User: A tyrosine sits in one strand of YqfC, a sporulation protein from Bacillota, and I have an antibody Fv designed against that face.

The target: MDLRRGVSEALDLPKEIMLDLPLISLMGREEITIENHKGILTYGEESIRIGTKAGTLCIRGEDLGLKQLTTDVLVITGKVVALEFLT

The starting Fv: VH: QVQLVQSGAEVKKPGASVKVSCKASGYTFTDYEMNWVRQATGQGLEWMGGMLVKFGYTGYAQKFQGRVTMTTNTAISTAYMELSSLRSEDTAVYYCVRDDNPIDPAARKNRTSPWGQGTLVTVSS VL: QSVLTQPPSASGTPGQRVTISCSGSSSNGELEDVSWYQQLPGTAPKLLIYSKNKRASGVPDRFSGSKSGTSASLAIGGLQSEDEADYYCAALDPSERLGWVFGGGTRLTVL

Folding the sequences together gives this model.
């Protein structure tokens, strides 16, 4: 049960679970992409709150803007300071 | 320079629907959130819902969920609010309000949050 | 839906400083994106303060805002008779999609 089995199990098993989870990508501190979101809850210049299966995601920053919002993809621009899940 | 001009007053019977329009000028219509707020005579301000116009993304206050629909025609820079199953307690002045925080940060200058002049909707038998 | 609480009335004499409070529930955490509106009798509201403490375009500097945790405050210095109006705070409401909530309003009387 070596590296090849571990990689195969990870690729097969988590796919259904990962499709339910938010996928978050940062381009430096300038742009953040959230995939598998459940919509925007609140939108402000210094914070944006997003619904996800993993809970409410809060993006904190400065001069935040919305570049893209589709059913699956949300792209936020601006100076990103923090990313946190609220309980 | 920035203006929101709403449709005229309406008189409706209980059970009817009303559709209020709000024509925007003096700014890029799709760069902002548009909100609807109402005020019954002698009462406070009540948020009804809003739309991120660029994306057609709406949110409605739970009190109005199922009765309110907010739409736009971006070709003529006009927002609409339709309220159905009207009751006497829906008698109020209805305002369209542009958000003070544009979707595009480049539009964040000399912030204002213009309000329409208001549309009186009277619901009576 | 969240609630913002304001005193129903406030008063002052010309030249004095008046403050109007706005309190949210601690269960919603800190107030976000606090704004203040002035409504003169028979008119639509007008934005005074945005982002807790920034004055909107054309608003005199005797109007100022502040925020501390779950509370916010509007201060009006050098009170003038034309300041007699209703004042509303507003904030993001995280319990609703694109949520926004207004306080109940404070009627300011200039004596």
């Amino acid at each position: 049960m070596d590296l090849r089995r571990g990689v195969s199990e990870a690729l097969d098993l988590p796919k259904e679970i990962m499709l339910d989870l938010p996928l978050i990508s940062l381009m430096g501190r300038e742009e953040i992409t959230i995939e598998n979101h459940k919509g925007i809850l609140t939108y402000g210049e210094e914070s944006i709150r997003i619904g996800t299966k993993a809970g409410t995601l809060c993006i904190r920053g400065e001069d935040l803007g919305l570049k893209q919002l589709t059913t699956d993809v949300l792209v936020i621009t601006g100076k990103v300071v923090a990313l946190e899940f609220l309980t | 320079q920035v203006q929101l001009v709403q449709s005229g007053a309406e008189v409706k019977k209980p059970g009817a629907s009303v559709k209020v329009s709000c024509k925007a000028s003096g700014y890029t219509f799709t760069d902002y959130e548009m909100n609807w707020v109402r005020q019954a005579t002698g009462q406070g301000l009540e948020w009804m819902g809003g739309m991120l116009v660029k994306f057609g993304y709406t949110g409605y206050a739970q009190k109005f969920q199922g009765r309110v629909t907010m739409t736009t025609n971006t070709a003529i820079s006009t927002a609409y609010m339709e309220l159905s199953s009207l009751r006497s307690e829906d008698t109020a002045v209805y305002y369209c309000v542009r958000d003070d925080n544009p979707i595009d940060p480049a539009a964040r200058k000399n912030r204002t949050s213009p309000w329409g002049q208001g549309t009186l909707v009277t619901v009576s038998s | 839906q969240s609630v913002l609480t304001q005193p129903p009335s406030a008063s002052g004499t010309p030249g004095q400083r008046v403050t109007i409070s706005c309190s949210g529930s601690s269960s919603n955490g800190e107030l976000e994106d606090v704004s203040w509106y002035q409504q003169l009798p028979g008119t639509a509201p007008k934005l005074l303060i945005y982002s807790k403490n920034k004055r909107a375009s054309g608003v005199p500097d005797r109007f100022s805002g502040s925020k501390s945790g779950t509370s916010a405050s509007l201060a009006i210095g050098g009170l003038q008779s034309e300041d007699e109006a209703d004042y509303y705070c507003a904030a993001l409401d995280p319990s609703e999609r694109l949520g926004w909530v207004f306080g109940g309003g404070t009627r300011l009387t200039v004596l």

Advisor: Numbering runs sequentially along each chain, so that tyrosine is the target's Tyr43. All structures and binding effects here come from prediction, not experiment.

User: Would heavy-chain Leu52Glu with light-chain Ser51Gly be a gain or a loss for binding?

Advisor: A large predicted loss. Leu52 rests against the target's Leu66, while Ser51 only grazes its Glu45. The mutant cannot be placed reliably, so its contacts are unknown. A charge beside a hydrophobic leucine may be costly, but either mutation could be responsible.

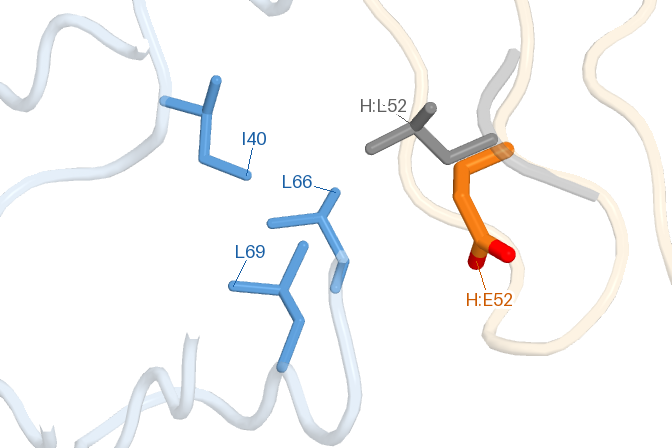
Heavy-chain Leu52Glu overlaid on the earlier pose, with the old side chain gray, the new one orange, and target Ile40, Leu66 and Leu69 blue. Only one of the repeated predictions is pictured each time, with dashes for its possible hydrogen bonds; the discussion ignores those that don't recur across predictions.

User: Tell me what light-chain Leu98Asn does to affinity.

Advisor: It lowers predicted affinity sharply. Leu98 makes a backbone hydrogen bond with the target's Leu41, whereas asparagine holds no lasting contact. Light-chain Lys54 also loses its salt bridge to target Glu45, and new polar contacts elsewhere don't compensate. The leucine may help position its loop for backbone pairing.

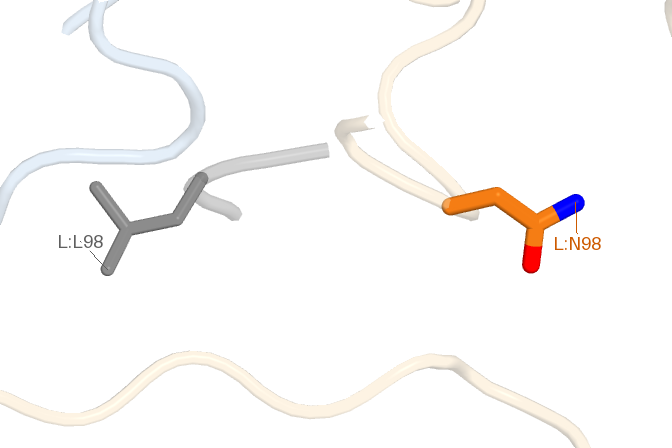
Light-chain Leu98Asn, with the old binder overlaid on the new pose.

User: Could heavy-chain Asp100Pro with Pro102Ser cost the binder some grip?

Advisor: No, the modelled grip tightens, and this becomes the working design. Position 100 has no stable target contact either way. Pro102's backbone hydrogen bond to target Tyr43 gives way to a faint touch from serine, but heavy-chain Ile103 now leans on that ring. Relocating the proline may reshape the loop favorably, though neither mutation can be credited alone.

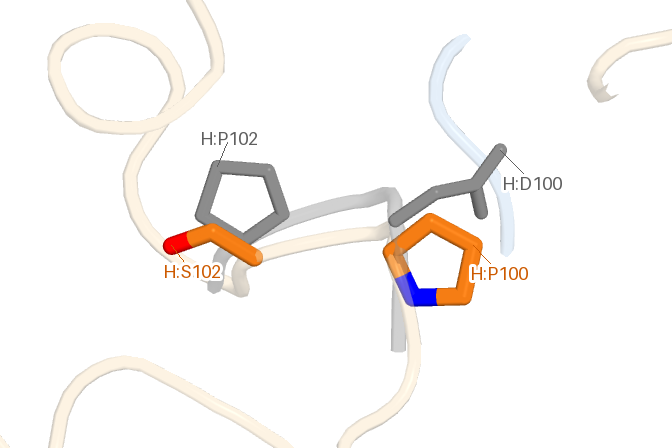
Heavy-chain Asp100Pro and Pro102Ser in close-up.

User: Is light-chain Glu30Asp a neutral change?

Advisor: Yes, it is predicted to be neutral. Neither acid engages the target consistently, so shortening the side chain probably matters little. The working design keeps glutamate.

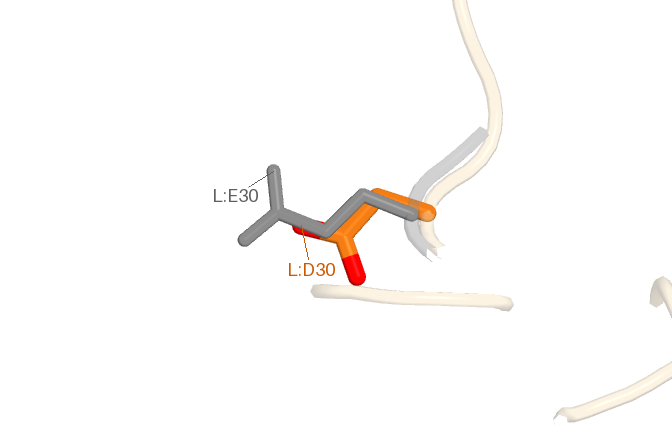
Light-chain Glu30Asp in close-up.

User: How would you describe the impact of heavy-chain Tyr57Asn with light-chain Leu92Phe?

Advisor: Strongly negative, by prediction. Tyr57 covers the target's Gly39, Ile40 and Leu69 and hydrogen-bonds to the Ile40 backbone; asparagine merely brushes Leu69. Position 92 meets target Thr42 with either residue. The binder shifts, gaining contacts around target Gly44 and Glu45 but losing that of heavy-chain Ile103 with Tyr43. Losing the tyrosine is the likelier cause, though phenylalanine's bulk could contribute.

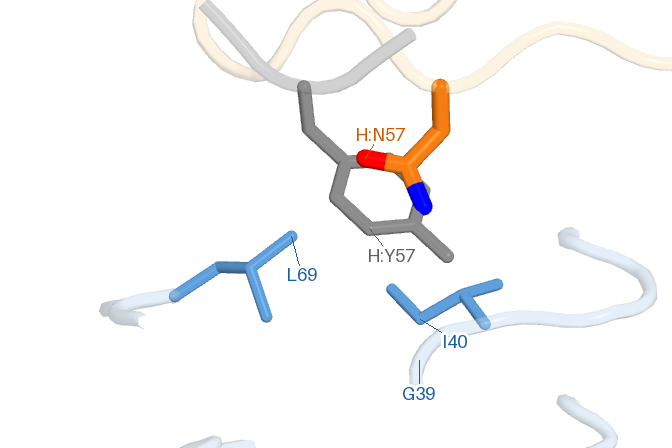
Heavy-chain Tyr57Asn beside target Gly39, Ile40 and Leu69.

User: Is heavy-chain Phe55Tyr likely to strengthen binding?

Advisor: No, it is expected to weaken it. Phe55 lies along the target's strand from Leu66 to Leu69. Tyrosine still rests on Gln68 and Leu69, but trades the packing against Leu66 and Lys67 for hydrogen bonds to their backbone. Light-chain Ser51 gains a hydrogen bond to target Glu45, while light-chain Leu92 leaves Thr42. Close nonpolar contact seems worth more here than added hydrogen bonds.

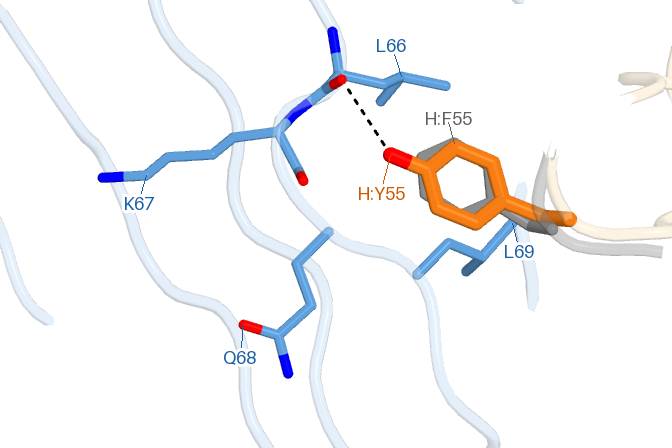
Heavy-chain Phe55Tyr beside target Leu66, Lys67, Gln68 and Leu69.

User: Would heavy-chain Tyr57Phe with Asn101Met be a gain or a loss?

Advisor: A large computed loss. Phe57 lacks the hydrogen bond to the target's Ile40 backbone and keeps just a glancing contact with Gly39. Met101 extends asparagine's contact with target Tyr43 to Gly44 and Glu45. The hydroxyl may be what anchors the ring at 57, although methionine could also be at fault.

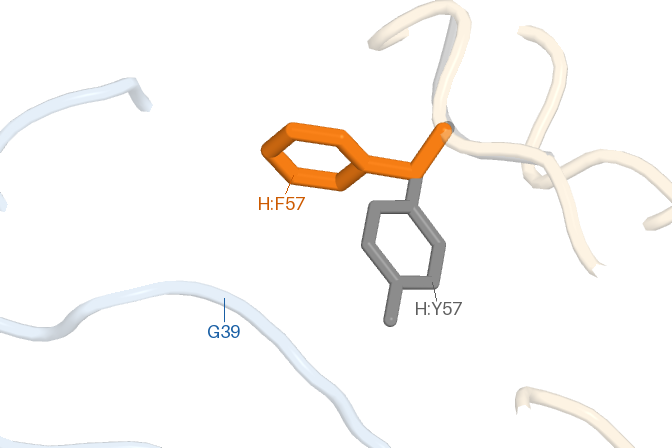
Heavy-chain Tyr57Phe near target Gly39, with the old binder overlaid on the new pose.

User: What does heavy-chain Glu33Gln do to affinity?

Advisor: It raises predicted affinity, and joins the working design. Glutamate has no persistent target contact, whereas glutamine both hydrogen-bonds to the target's Tyr43 and rests against it. Light-chain Leu98 reaches that ring too. A neutral amide of similar size is probably easier to bury there than a carboxylate.

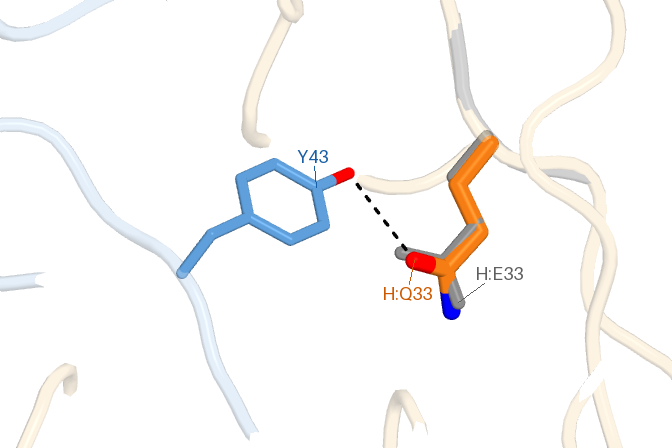
Heavy-chain Glu33Gln beside target Tyr43.

User: Could heavy-chain Arg111Tyr loosen the grip?

Advisor: No, the modelled grip stays much as before. The salt bridge to target Glu45 becomes a hydrogen bond plus packing, while heavy-chain Asn101 loses hold of Tyr43. A positive charge at 111 appears optional, but the working design keeps arginine.

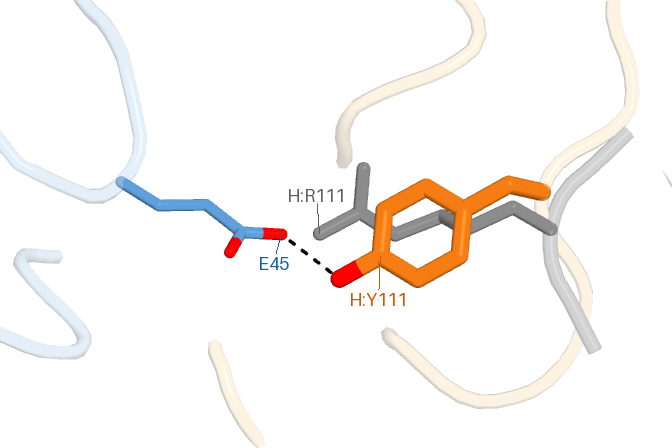
Heavy-chain Arg111Tyr beside target Glu45.

User: Is light-chain Leu92Asn neutral for binding?

Advisor: Yes, about neutral in the predictions, and it isn't carried forward. Asparagine sits against the target's Thr42 as leucine does, and light-chain Pro94 joins in. Threonine is partly polar, which may let it accept either neighbor.

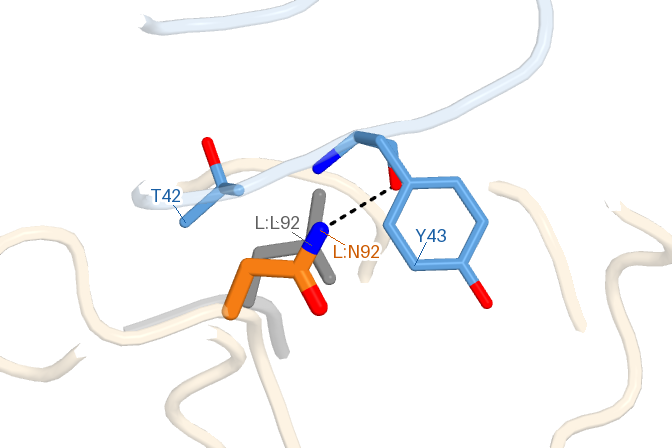
Light-chain Leu92Asn beside target Thr42 and Tyr43.

User: What is the impact of light-chain Asp33Glu with Gly99Asp?

Advisor: Negative, the predictions say. Asp33 skims the target's Tyr43 and Gly44, and glutamate also skims Glu45. Position 99 loses its slight contact with target Leu41 and Thr42. Light-chain Glu32 gives up its hydrogen bond to target Ser47 while settling against Arg49. Bringing an acid toward Glu45 might be unfavorable, but the two mutations can't be separated.

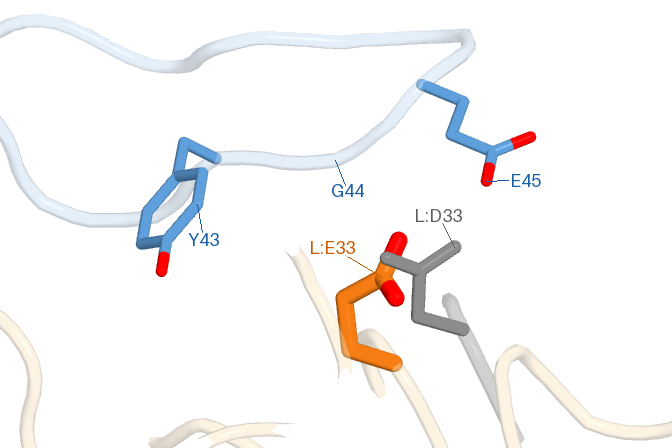
Light-chain Asp33Glu beside target Tyr43, Gly44 and Glu45.

User: Is heavy-chain Arg111Phe with light-chain Asp33Ile likely to strengthen binding?

Advisor: No, the predicted effect is neutral, so the working design stands. Phe111 lies against the target's Glu45 without a salt bridge, and Ile33 loses aspartate's faint contacts. Heavy-chain Asn101 releases target Tyr43 and heavy-chain Arg108 releases Asp63, while the light chain gains contacts with Leu41, Thr42 and Arg49. These shifts may cancel out.

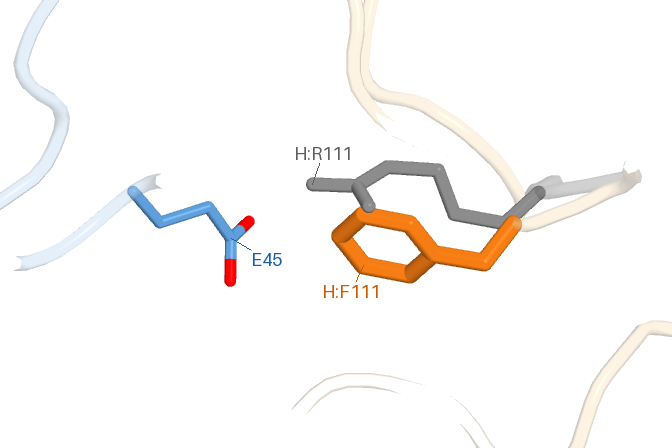
Heavy-chain Arg111Phe beside target Glu45.

User: Would light-chain Leu92Thr be a gain or a loss?

Advisor: Neither one, as modelled, so leucine stays. Threonine keeps the contact with target Thr42, and light-chain Pro94 again joins it. As with asparagine, a smaller polar side chain seems sufficient.

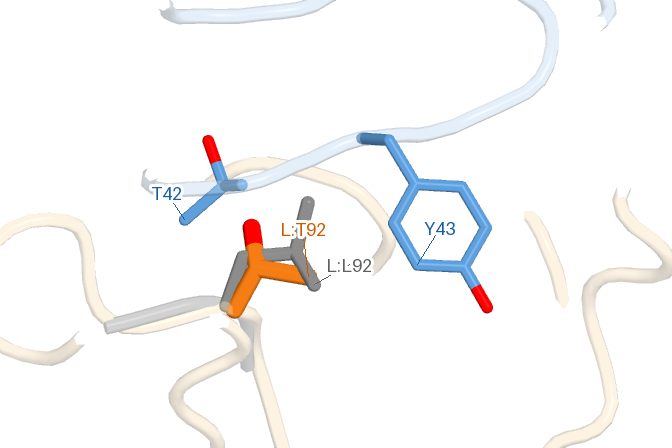
Light-chain Leu92Thr beside target Thr42 and Tyr43.

User: Tell me what heavy-chain Arg108Gln with light-chain Asp93Leu does to affinity.

Advisor: Predicted affinity falls steeply. Arg108 lies along the target's Glu45, forms a salt bridge with Asp63 and hydrogen-bonds to the Leu64 backbone. Glutamine, shorter and uncharged, keeps none of this. Position 93 goes from grazing target Thr42 to a backbone hydrogen bond with Arg49, while heavy-chain Pro105 leaves target Gly65 and light-chain Arg97 leaves Lys38. The contacts point toward the missing arginine, without isolating it.

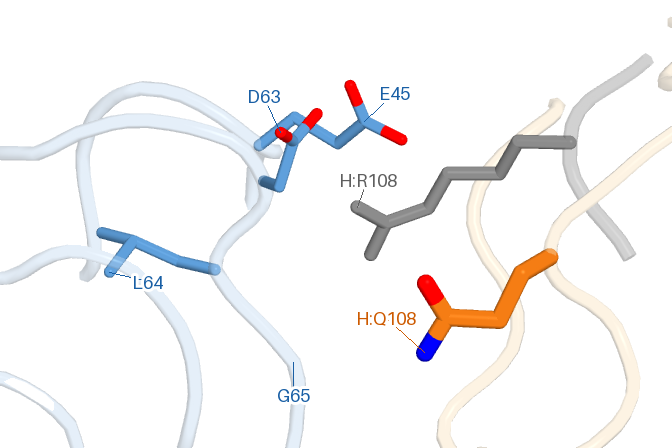
Heavy-chain Arg108Gln beside target Glu45, Asp63, Leu64 and Gly65.

User: Could heavy-chain Leu52Ile cost some grip?

Advisor: No, the computed grip hardly changes, and leucine is retained. Leu52 now touches both Tyr43 and Leu66 of the target, and isoleucine keeps only Tyr43. Hydrophobic bulk may matter more here than exact shape.

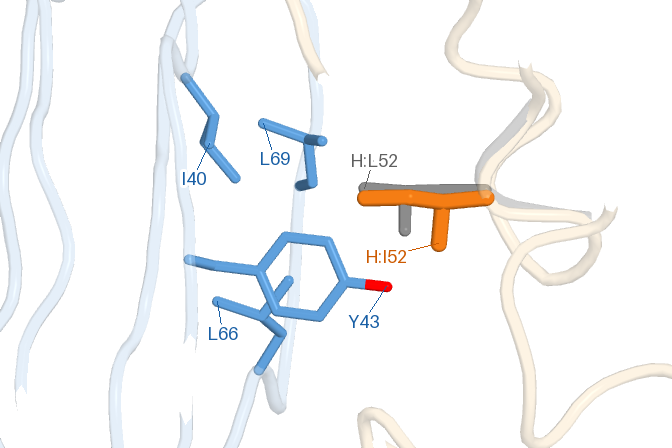
Heavy-chain Leu52Ile beside target Ile40, Tyr43, Leu66 and Leu69.

User: Is light-chain Asp93Leu with Gly99His a neutral change?

Advisor: Yes, it is predicted to be neutral, and is not adopted. Position 93 grazes the target's Thr42 either way, and histidine loses glycine's slight contacts. Heavy-chain Asn101 loses its hydrogen bond to target Tyr43 and heavy-chain Ile103 slips off that ring; the contacts don't explain why this costs so little. Since Asp93Leu is tolerated here, heavy-chain Arg108Gln looks more likely to have caused that earlier loss.

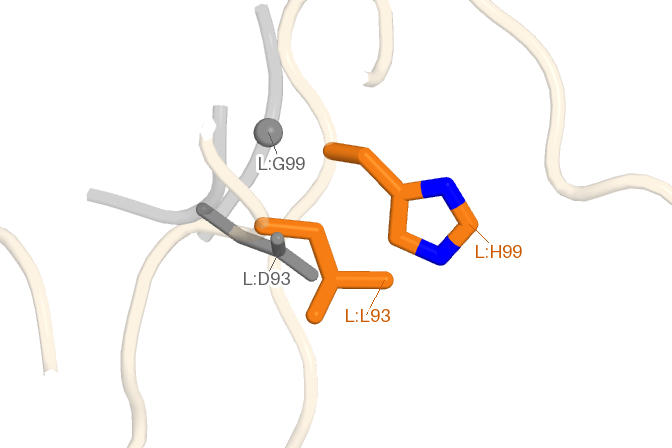
Light-chain Asp93Leu and Gly99His in close-up.

User: How would you describe the impact of heavy-chain Tyr57Gly with Asn101Asp?

Advisor: Severely negative in the predictions. Glycine removes the ring that covers the target's Gly39, Ile40 and Leu69, and aspartate puts a charge where Asn101 touches Tyr43 and hydrogen-bonds to it through the backbone. No trustworthy binding arrangement emerges, so the new contacts are unknown, and either mutation may contribute.

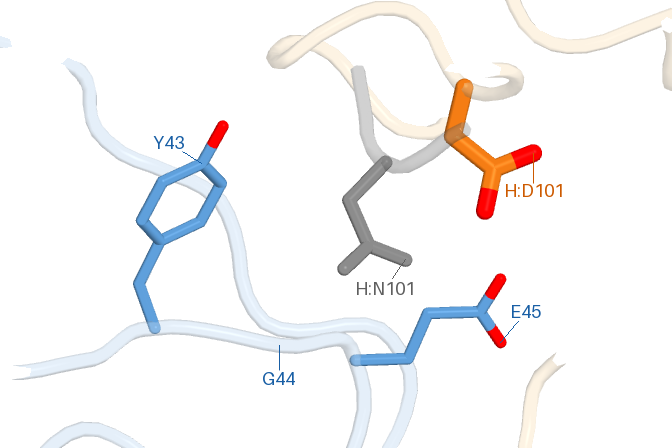
Heavy-chain Asn101Asp overlaid on the earlier pose, beside target Tyr43, Gly44 and Glu45.

User: Which design comes out best overall?

Advisor: The one carrying heavy-chain Glu33Gln, Asp100Pro and Pro102Ser, with the light chain unchanged. It is predicted to bind far better than the starting Fv, through a confidently modelled interface.

Its sequence: VH: QVQLVQSGAEVKKPGASVKVSCKASGYTFTDYQMNWVRQATGQGLEWMGGMLVKFGYTGYAQKFQGRVTMTTNTAISTAYMELSSLRSEDTAVYYCVRDPNSIDPAARKNRTSPWGQGTLVTVSS VL: QSVLTQPPSASGTPGQRVTISCSGSSSNGELEDVSWYQQLPGTAPKLLIYSKNKRASGVPDRFSGSKSGTSASLAIGGLQSEDEADYYCAALDPSERLGWVFGGGTRLTVL

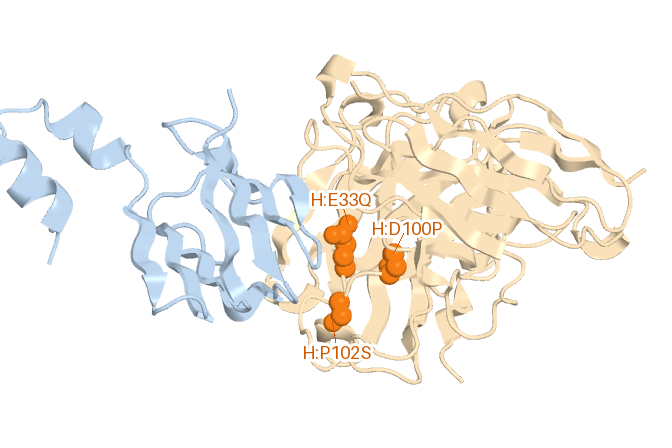
The final complex, with the target pale blue, the binder pale orange and the changed side chains as orange spheres.

User: What does this target want from a binder?

Advisor: The predictions favor surrounding its Tyr43 with uncharged side chains: glutamine at heavy-chain 33, helped by heavy-chain Leu52, Asn101 and Ile103 and light-chain Leu98. They also favor backbone pairing, of heavy-chain Ile103 with target Leu66 and light-chain Leu98 with target Leu41.

The target's Leu66 to Leu69 stretch suits phenylalanine at heavy-chain 55, with leucine or isoleucine nearby at 52. Its Gly39 and Ile40 appear to want tyrosine at heavy-chain 57, and its Asp63 and Leu64 arginine at heavy-chain 108, although those positions only change alongside other mutations. Heavy-chain 111 accepts arginine or an aromatic ring, and light-chain 92 accepts leucine, asparagine or threonine.

The predictions argue against a hydroxyl on heavy-chain Phe55, asparagine at light-chain 98, replacing heavy-chain Tyr57 or Arg108 and, more tentatively, adding acids near the target's Tyr43, Glu45 or Leu66.